The target is Peptidase B from Enterobacterales.

Target sequence: MTTETMQITLSHQPADARWGEKALLSTNNDGITIHLTGNGKLGAIQRAARKIDGQGIRQVTLAGEGWGLEQSWAFWQGFRGPKGQRSVEWPQLSADDRQELDRRLKIVDWVRDTINMPAEDLGPEQLRPAPLT

Starting nanobody, numbered sequentially along the chain: QVQLQESGGGLVQAGGSLRLSCAASRSLGLLNYMNWYRQPPGMQRELVATIDIIGNTDYADSVKGRFTISRDRARNTVYLQMNSLKPEDTGVYYCNANVKWSRSSPVEDYWGQGTQVTVSS

Backbone model:
Amino acid sequence: MTTETMQITLSHQPADARWGEKALLSTNNDGITIHLTGNGKLGAIQRAARKIDGQGIRQVTLAGEGWGLEQSWAFWQGFRGPKGQRSVEWPQLSADDRQELDRRLKIVDWVRDTINMPAEDLGPEQLRPAPLT
Amino acid sequence: QVQLQESGGGLVQAGGSLRLSCAASRSLGLLNYMNWYRQPPGMQRELVATIDIIGNTDYADSVKGRFTISRDRARNTVYLQMNSLKPEDTGVYYCNANVKWSRSSPVEDYWGQGTQVTVSS
């Protein structure tokens, strides 16, 4: 069974004035927008992802412009939690960037799993997360 | 189809507190706002507080610092904590949801039946 994911976009413009020019996040008809108007844009992505996870949102799509390897990784670092499954539909990355992302994801899973649980074996260009149950 | 049911209203002395609850009959759609409105006697219904899916809130100037909107997504419930109540806060309080069931769907609008809040002097 497939459910619609929360669409997450990036913007370099401030949020609608009703939320304040410095708002990190806004919602719209398509999903959630992260507003990257200050310094430290990767840190802002990570903080935004942490806040999104804190709202109980567990299935997301990284959509629109600006989601390169480093932005996608920063989002994951904030979105991942200590418990429960999360899923991210990753942006379309180059084959090299996707391989690097997959390598980083495997390393983090290995470090967090101090017991011998197999890491998910994904080849280049395969989507994460685990199959539907 | 969503049904909204308010509770927690009643009679309270000025300076007191009440907590309103609004339970939705099912989980709301992917994109939504939850709002509290009130209608004072003989006056138009007015927006009091709003909360979006990421927890951003906004308040009418007349209630800022005294009222807090919050939600429990697991229970499909939104709350309005009302502190330092004044006689001017008297009215029927309505829960309202603005919902998009999918990114391509139009916004749908749902209202509760209302709960009476009366603040005596």

All structures and binding effects described here are computed, so however plausible, they are not measurements.

## Mutant 1

What does I54->V in the binder's CDR2 do?

Prediction: It is computed to be favorable, and this mutant becomes the incumbent, the design on which further mutations are made. I54 lies against target L25, S26, T27 and I32. Valine, one carbon smaller, keeps the hydrophobic partners L25 and I32 and may fit between them more easily.

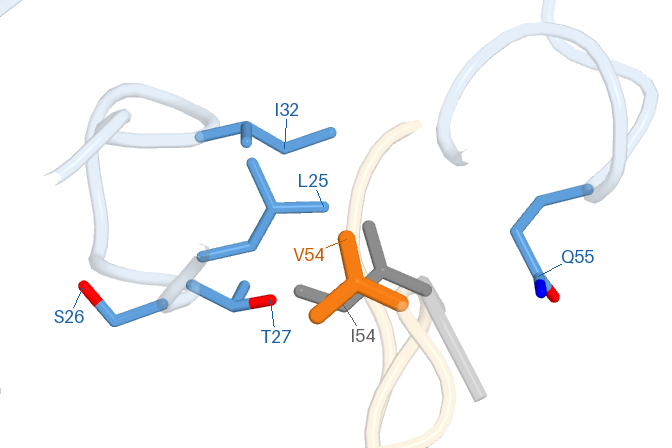
I54->V near target L25 and I32, with the old side chain gray, the new one orange and target residues blue. Each close-up shows one of several predicted models, with close polar atoms joined by dashes; some don't hold up in repeat predictions, and the text doesn't count them.

## Mutant 2

How do L31->I in CDR1, D58->N in CDR2 and R103->Y in CDR3 fare together?

Prediction: Predicted affinity is higher, and all three are carried forward. Y103 gives up arginine's salt bridge to target E4, but still rests on E4, Q7 and D30 and adds a hydrogen bond to the Q7 backbone. N58 trades a salt bridge with target R18 for contact with W19, while I31 loses target M6. No single mutation can be credited.

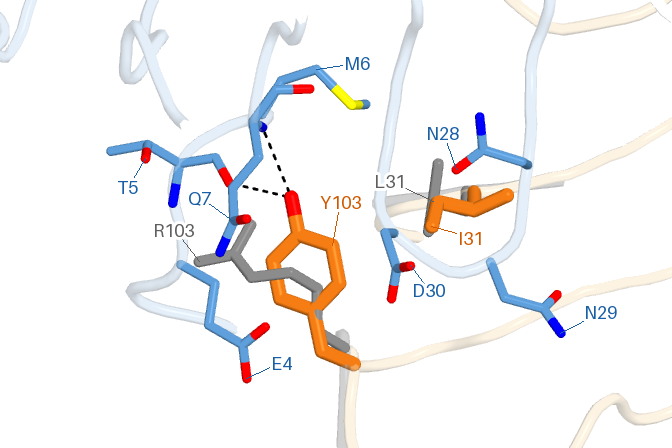
R103->Y and L31->I near target E4, M6, Q7 and D30.

## Mutant 3

What follows from Y33->F, N56->D and S104->R, one in each CDR?

Prediction: The set is computed to be strongly unfavorable. F33 lacks the hydroxyl that bonds to the target's T27 backbone. D56 leaves target W19 and L25 for a salt bridge with K51, and R104 reaches target T3 and E4. The binder shifts and its D52 loses hydrogen bonds to target T27, so the losses may outweigh the gains.

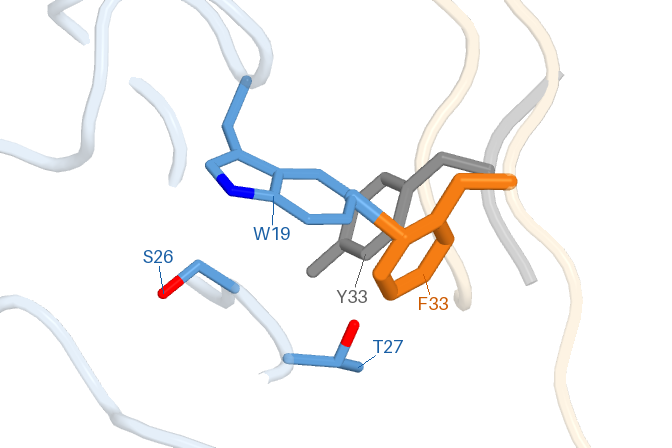
Y33->F near target W19 and T27, with the old binder laid onto the new pose.

## Mutant 4

What is the effect of Y103->N?

Prediction: The mutant has lower predicted affinity than the incumbent. Tyrosine spans target E4, Q7 and D30 and bonds to the T5 and Q7 backbones. Asparagine holds no lasting contact, probably because it is too short.

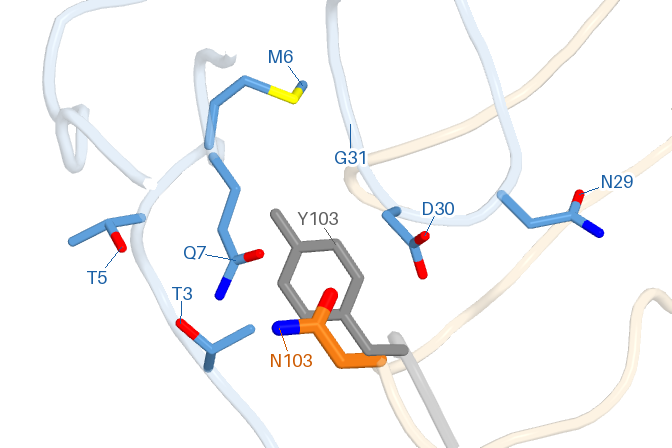
Y103->N near target T5, Q7 and D30.

## Mutant 5

How does P106->R in CDR3 compare with the incumbent?

Prediction: Predicted affinity is much lower. Neither residue steadily touches the target, yet contacts elsewhere with target T5, T27 and N29 are lost. Proline's rigid ring may help shape the loop.

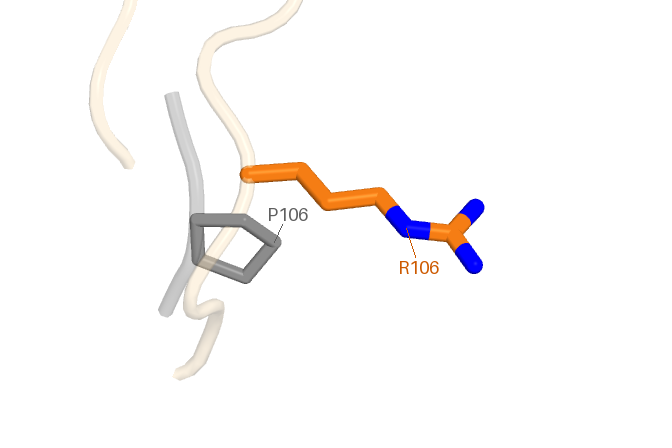
P106->R, with no target residue close enough to draw.

## Mutant 6

What happens with L30->Q in CDR1, T50->F in CDR2 and Y103->K?

Prediction: Together they are computed to be very unfavorable. In the incumbent, L30 grazes target residues E4 to M6, T50 meets target W19, and Y103 covers target E4, Q7 and D30. The mutant cannot be placed reliably, so the cause stays unresolved.

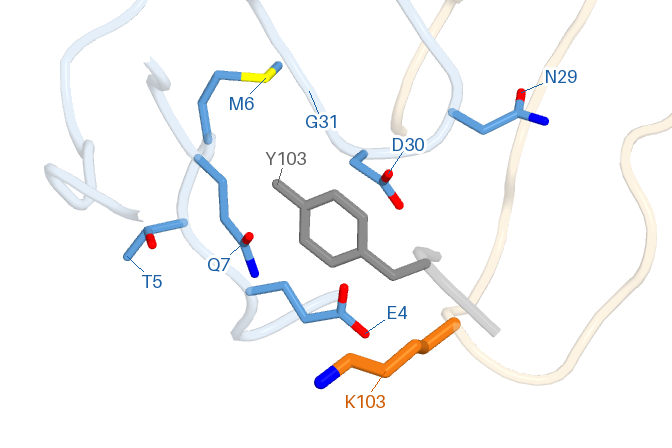
Y103->K laid onto the earlier pose, near target E4, Q7 and D30.

## Mutant 7

What does N35->I in CDR1 do?

Prediction: It gives much lower predicted affinity. Neither side chain holds a target contact, but binder T50 and N58 come away from target W19, and binder D52 from the target's T27 backbone. The effect appears indirect.

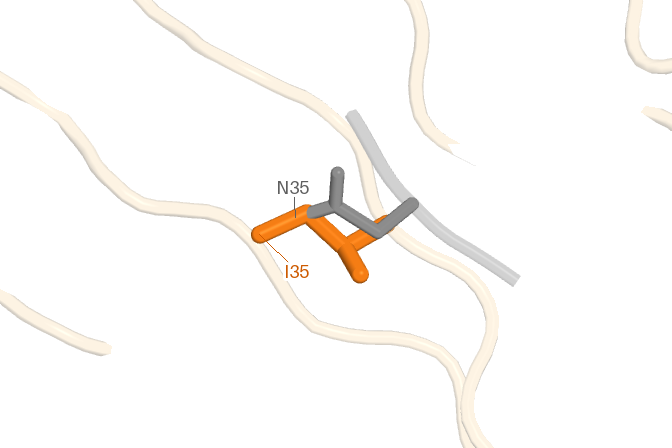
N35->I, with no target residue near enough to show.

## Mutant 8

How does V54->Q fare?

Prediction: The change is computed to be highly unfavorable. Valine sits against target L25, S26 and I32, whereas the mutant has no dependable binding pose. A longer, polar amide probably suits this largely hydrophobic patch poorly.

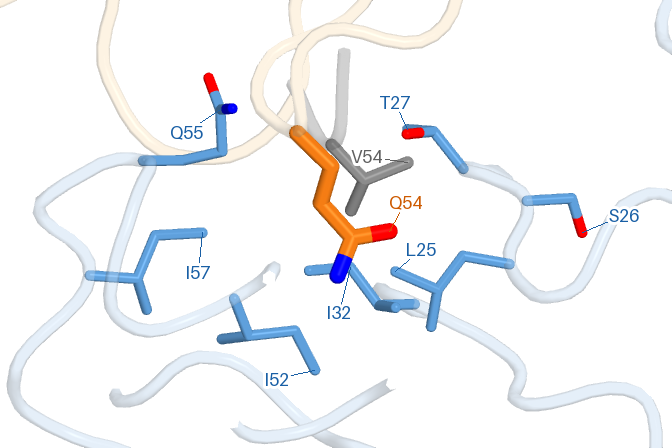
V54->Q laid onto the earlier pose, near target L25, S26 and I32.

## Mutant 9

What comes of Y33->K?

Prediction: Predicted affinity is far lower. Tyrosine lies on target W19 and T27 and bonds to the T27 backbone; with lysine, the binder's placement is uncertain. A flexible, charged chain is likely a poor substitute for the flat ring.

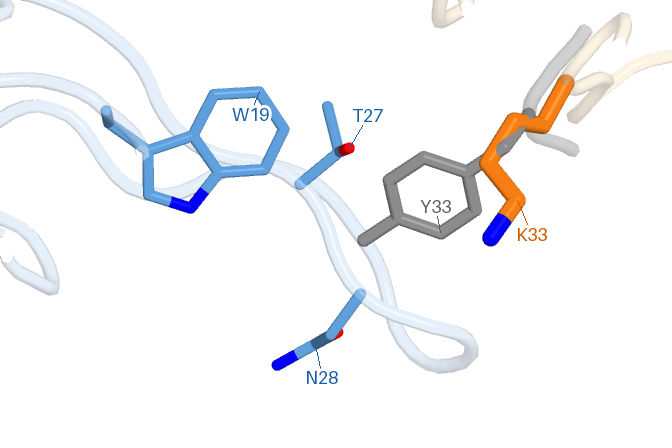
Y33->K near target W19, T27 and N28.

## Mutant 10

What about Y103->G?

Prediction: This mutation is computed to be strongly unfavorable. Glycine keeps none of tyrosine's contacts with target E4, T5, Q7 and D30. As with asparagine, lost reach is a likely cause, and glycine may also loosen the loop.

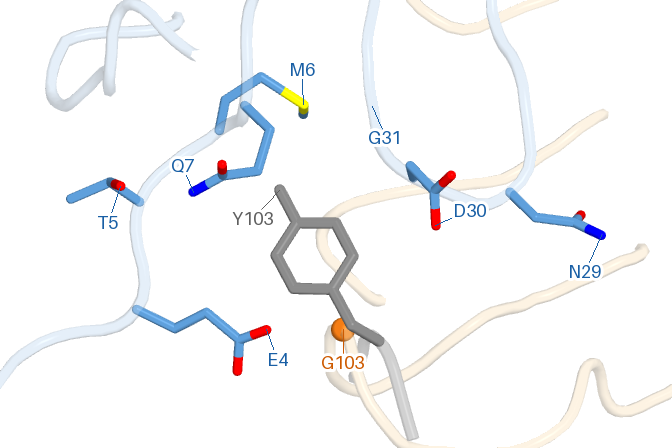
Y103->G near target E4, Q7 and D30.

## Mutant 11

What do S104->R and V107->I in CDR3 do together?

Prediction: Predicted affinity is about unchanged, and the incumbent stays. Position 104 has no steady partner before or after, and isoleucine, like valine, only brushes target N29.

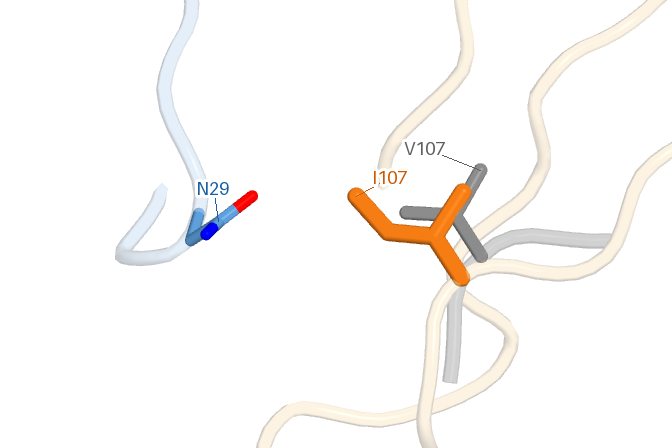
V107->I near target N29.

## Mutant 12

What happens when N35->I is paired with V107->I?

Prediction: Predicted affinity is much higher, making this the new incumbent. The binder shifts, and I107 settles against target T27, N28 and N29, its backbone bonding to N29. I35 just reaches target R18. Binder L30, I31 and L47 gain contacts with target Q55, M6 and R18 respectively, although binder Y33 and D52 lose their bonds to the target's T27 backbone.

N35->I alone is computed to be very unfavorable, and V107->I alongside S104->R about neutral. The two isoleucines therefore seem to cooperate, perhaps by supporting the new pose.

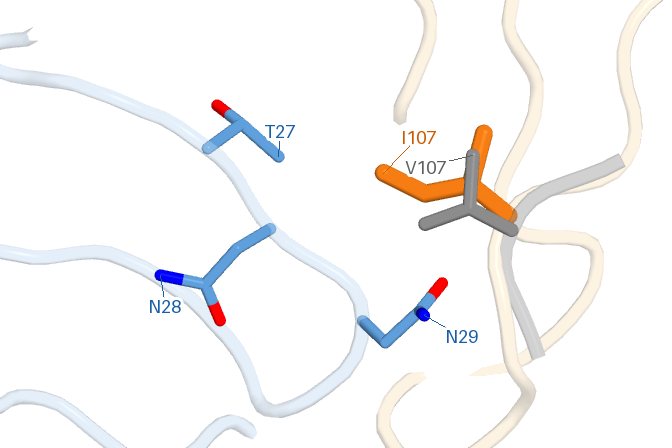
V107->I near target T27, N28 and N29, with the old binder laid onto the new pose.

## Mutant 13

How does S104->G compare with this incumbent?

Prediction: It is computed to be very unfavorable. In the shifted pose, S104 touches and hydrogen-bonds to target E4. Glycine removes the hydroxyl and adds flexibility, either of which could explain why no convincing complex emerges.

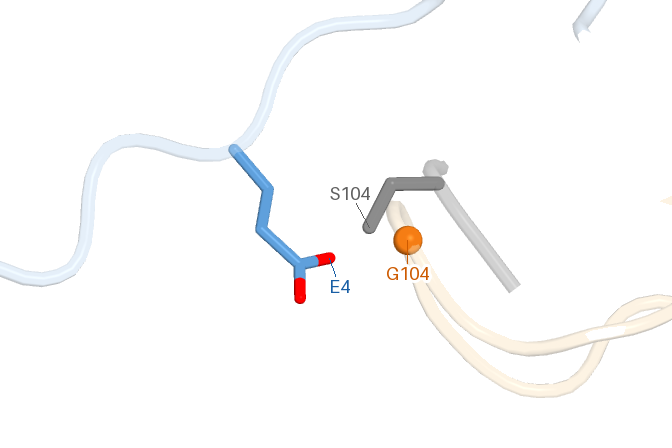
S104->G laid onto the earlier pose, near target E4.

## Mutant 14

What follows from L30->F, I31->L and S104->E?

Prediction: The trio has far lower predicted affinity. The original residues contact target Q55, M6 and E4 respectively, and the mutant has no trustworthy pose. Glutamate may repel target E4, but its effect cannot be separated from those of the CDR1 mutations.

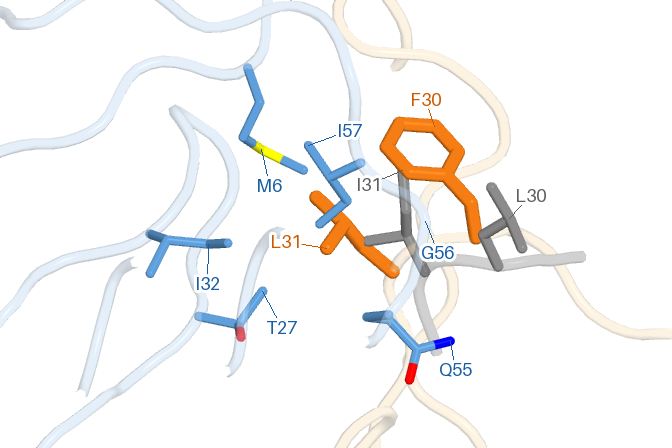
L30->F and I31->L laid onto the earlier pose, near target M6 and Q55.

## Mutant 15

How do Y33->R, T50->K and N56->T fare?

Prediction: They are computed to be highly unfavorable. In the incumbent, Y33 and T50 both lean on target W19, while N56 skims target K51. The mutant's placement is unclear, though two long cations near target W19 and R18 could bring crowding and repulsion.

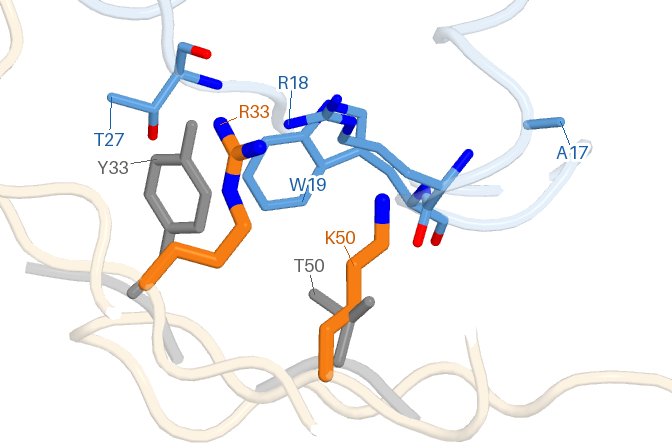
Y33->R and T50->K laid onto the earlier pose, near target R18 and W19.

## Mutant 16

What is the effect of I53->P in CDR2 with K100->N in CDR3?

Prediction: Predicted affinity is much lower. I53 touches target I32, and K100 lies along target M6 and bonds to the N29 backbone. The mutant yields no reliable arrangement; proline may distort CDR2, or asparagine may lack lysine's reach.

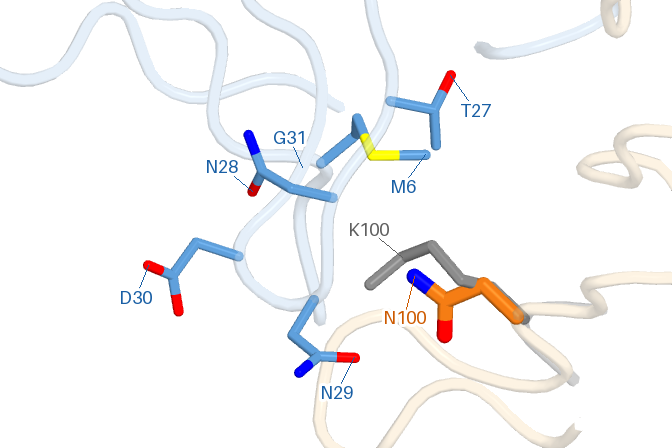
K100->N laid onto the earlier pose, near target M6 and N29.

## Mutant 17

What comes of I53->V, S104->F and P106->K?

Prediction: The combination is computed to be strongly unfavorable. It shortens the side chain on target I32, removes the hydroxyl beside target E4 and replaces the proline near target N29. Without a dependable pose, the contacts cannot show which matters most.

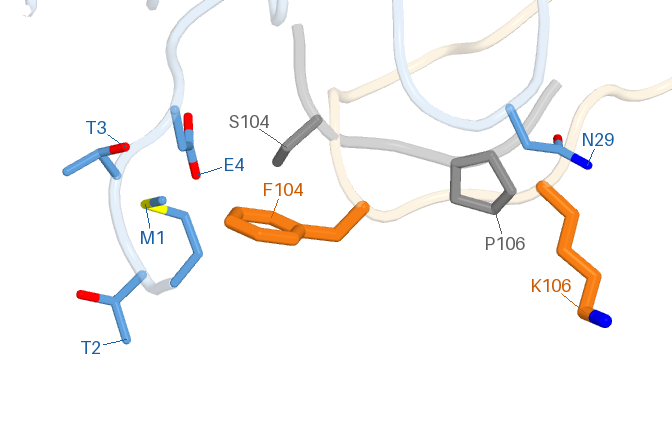
S104->F and P106->K near target E4 and N29.

## What the target wants

The best design is mutant 12, with much higher predicted affinity than the start. It carries L31->I, N35->I, I54->V, D58->N, R103->Y and V107->I.

Final sequence: QVQLQESGGGLVQAGGSLRLSCAASRSLGLINYMIWYRQPPGMQRELVATIDIVGNTNYADSVKGRFTISRDRARNTVYLQMNSLKPEDTGVYYCNANVKWSYSSPIEDYWGQGTQVTVSS

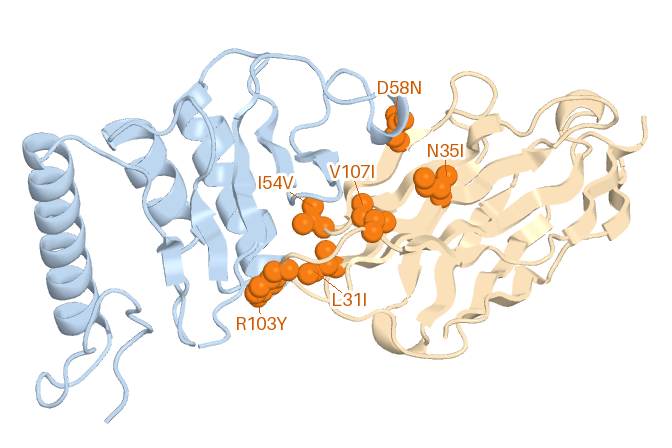
The final complex, with the target pale blue, the binder pale orange and side chains that differ from the start as orange spheres.

The predictions favor a binder that surrounds target W19 with an aromatic Y33 and the compact, polar T50, D52 and N58. They favor branched hydrophobic residues at binder 31, 53 and 54, against target M6, I32 and L25 respectively.

In CDR3, they favor a long K100 reaching target M6 and N29, a broad Y103 ring on target E4 to M6, I57 and Q59, and serines at 102 and 104 bonding to target E4. I107 covers target T27 to N29, and is favored together with binder I35.

They argue against glutamine at binder 54, lysine at 33, small residues at 103, glycine at 104, arginine in place of P106, and I35 without I107.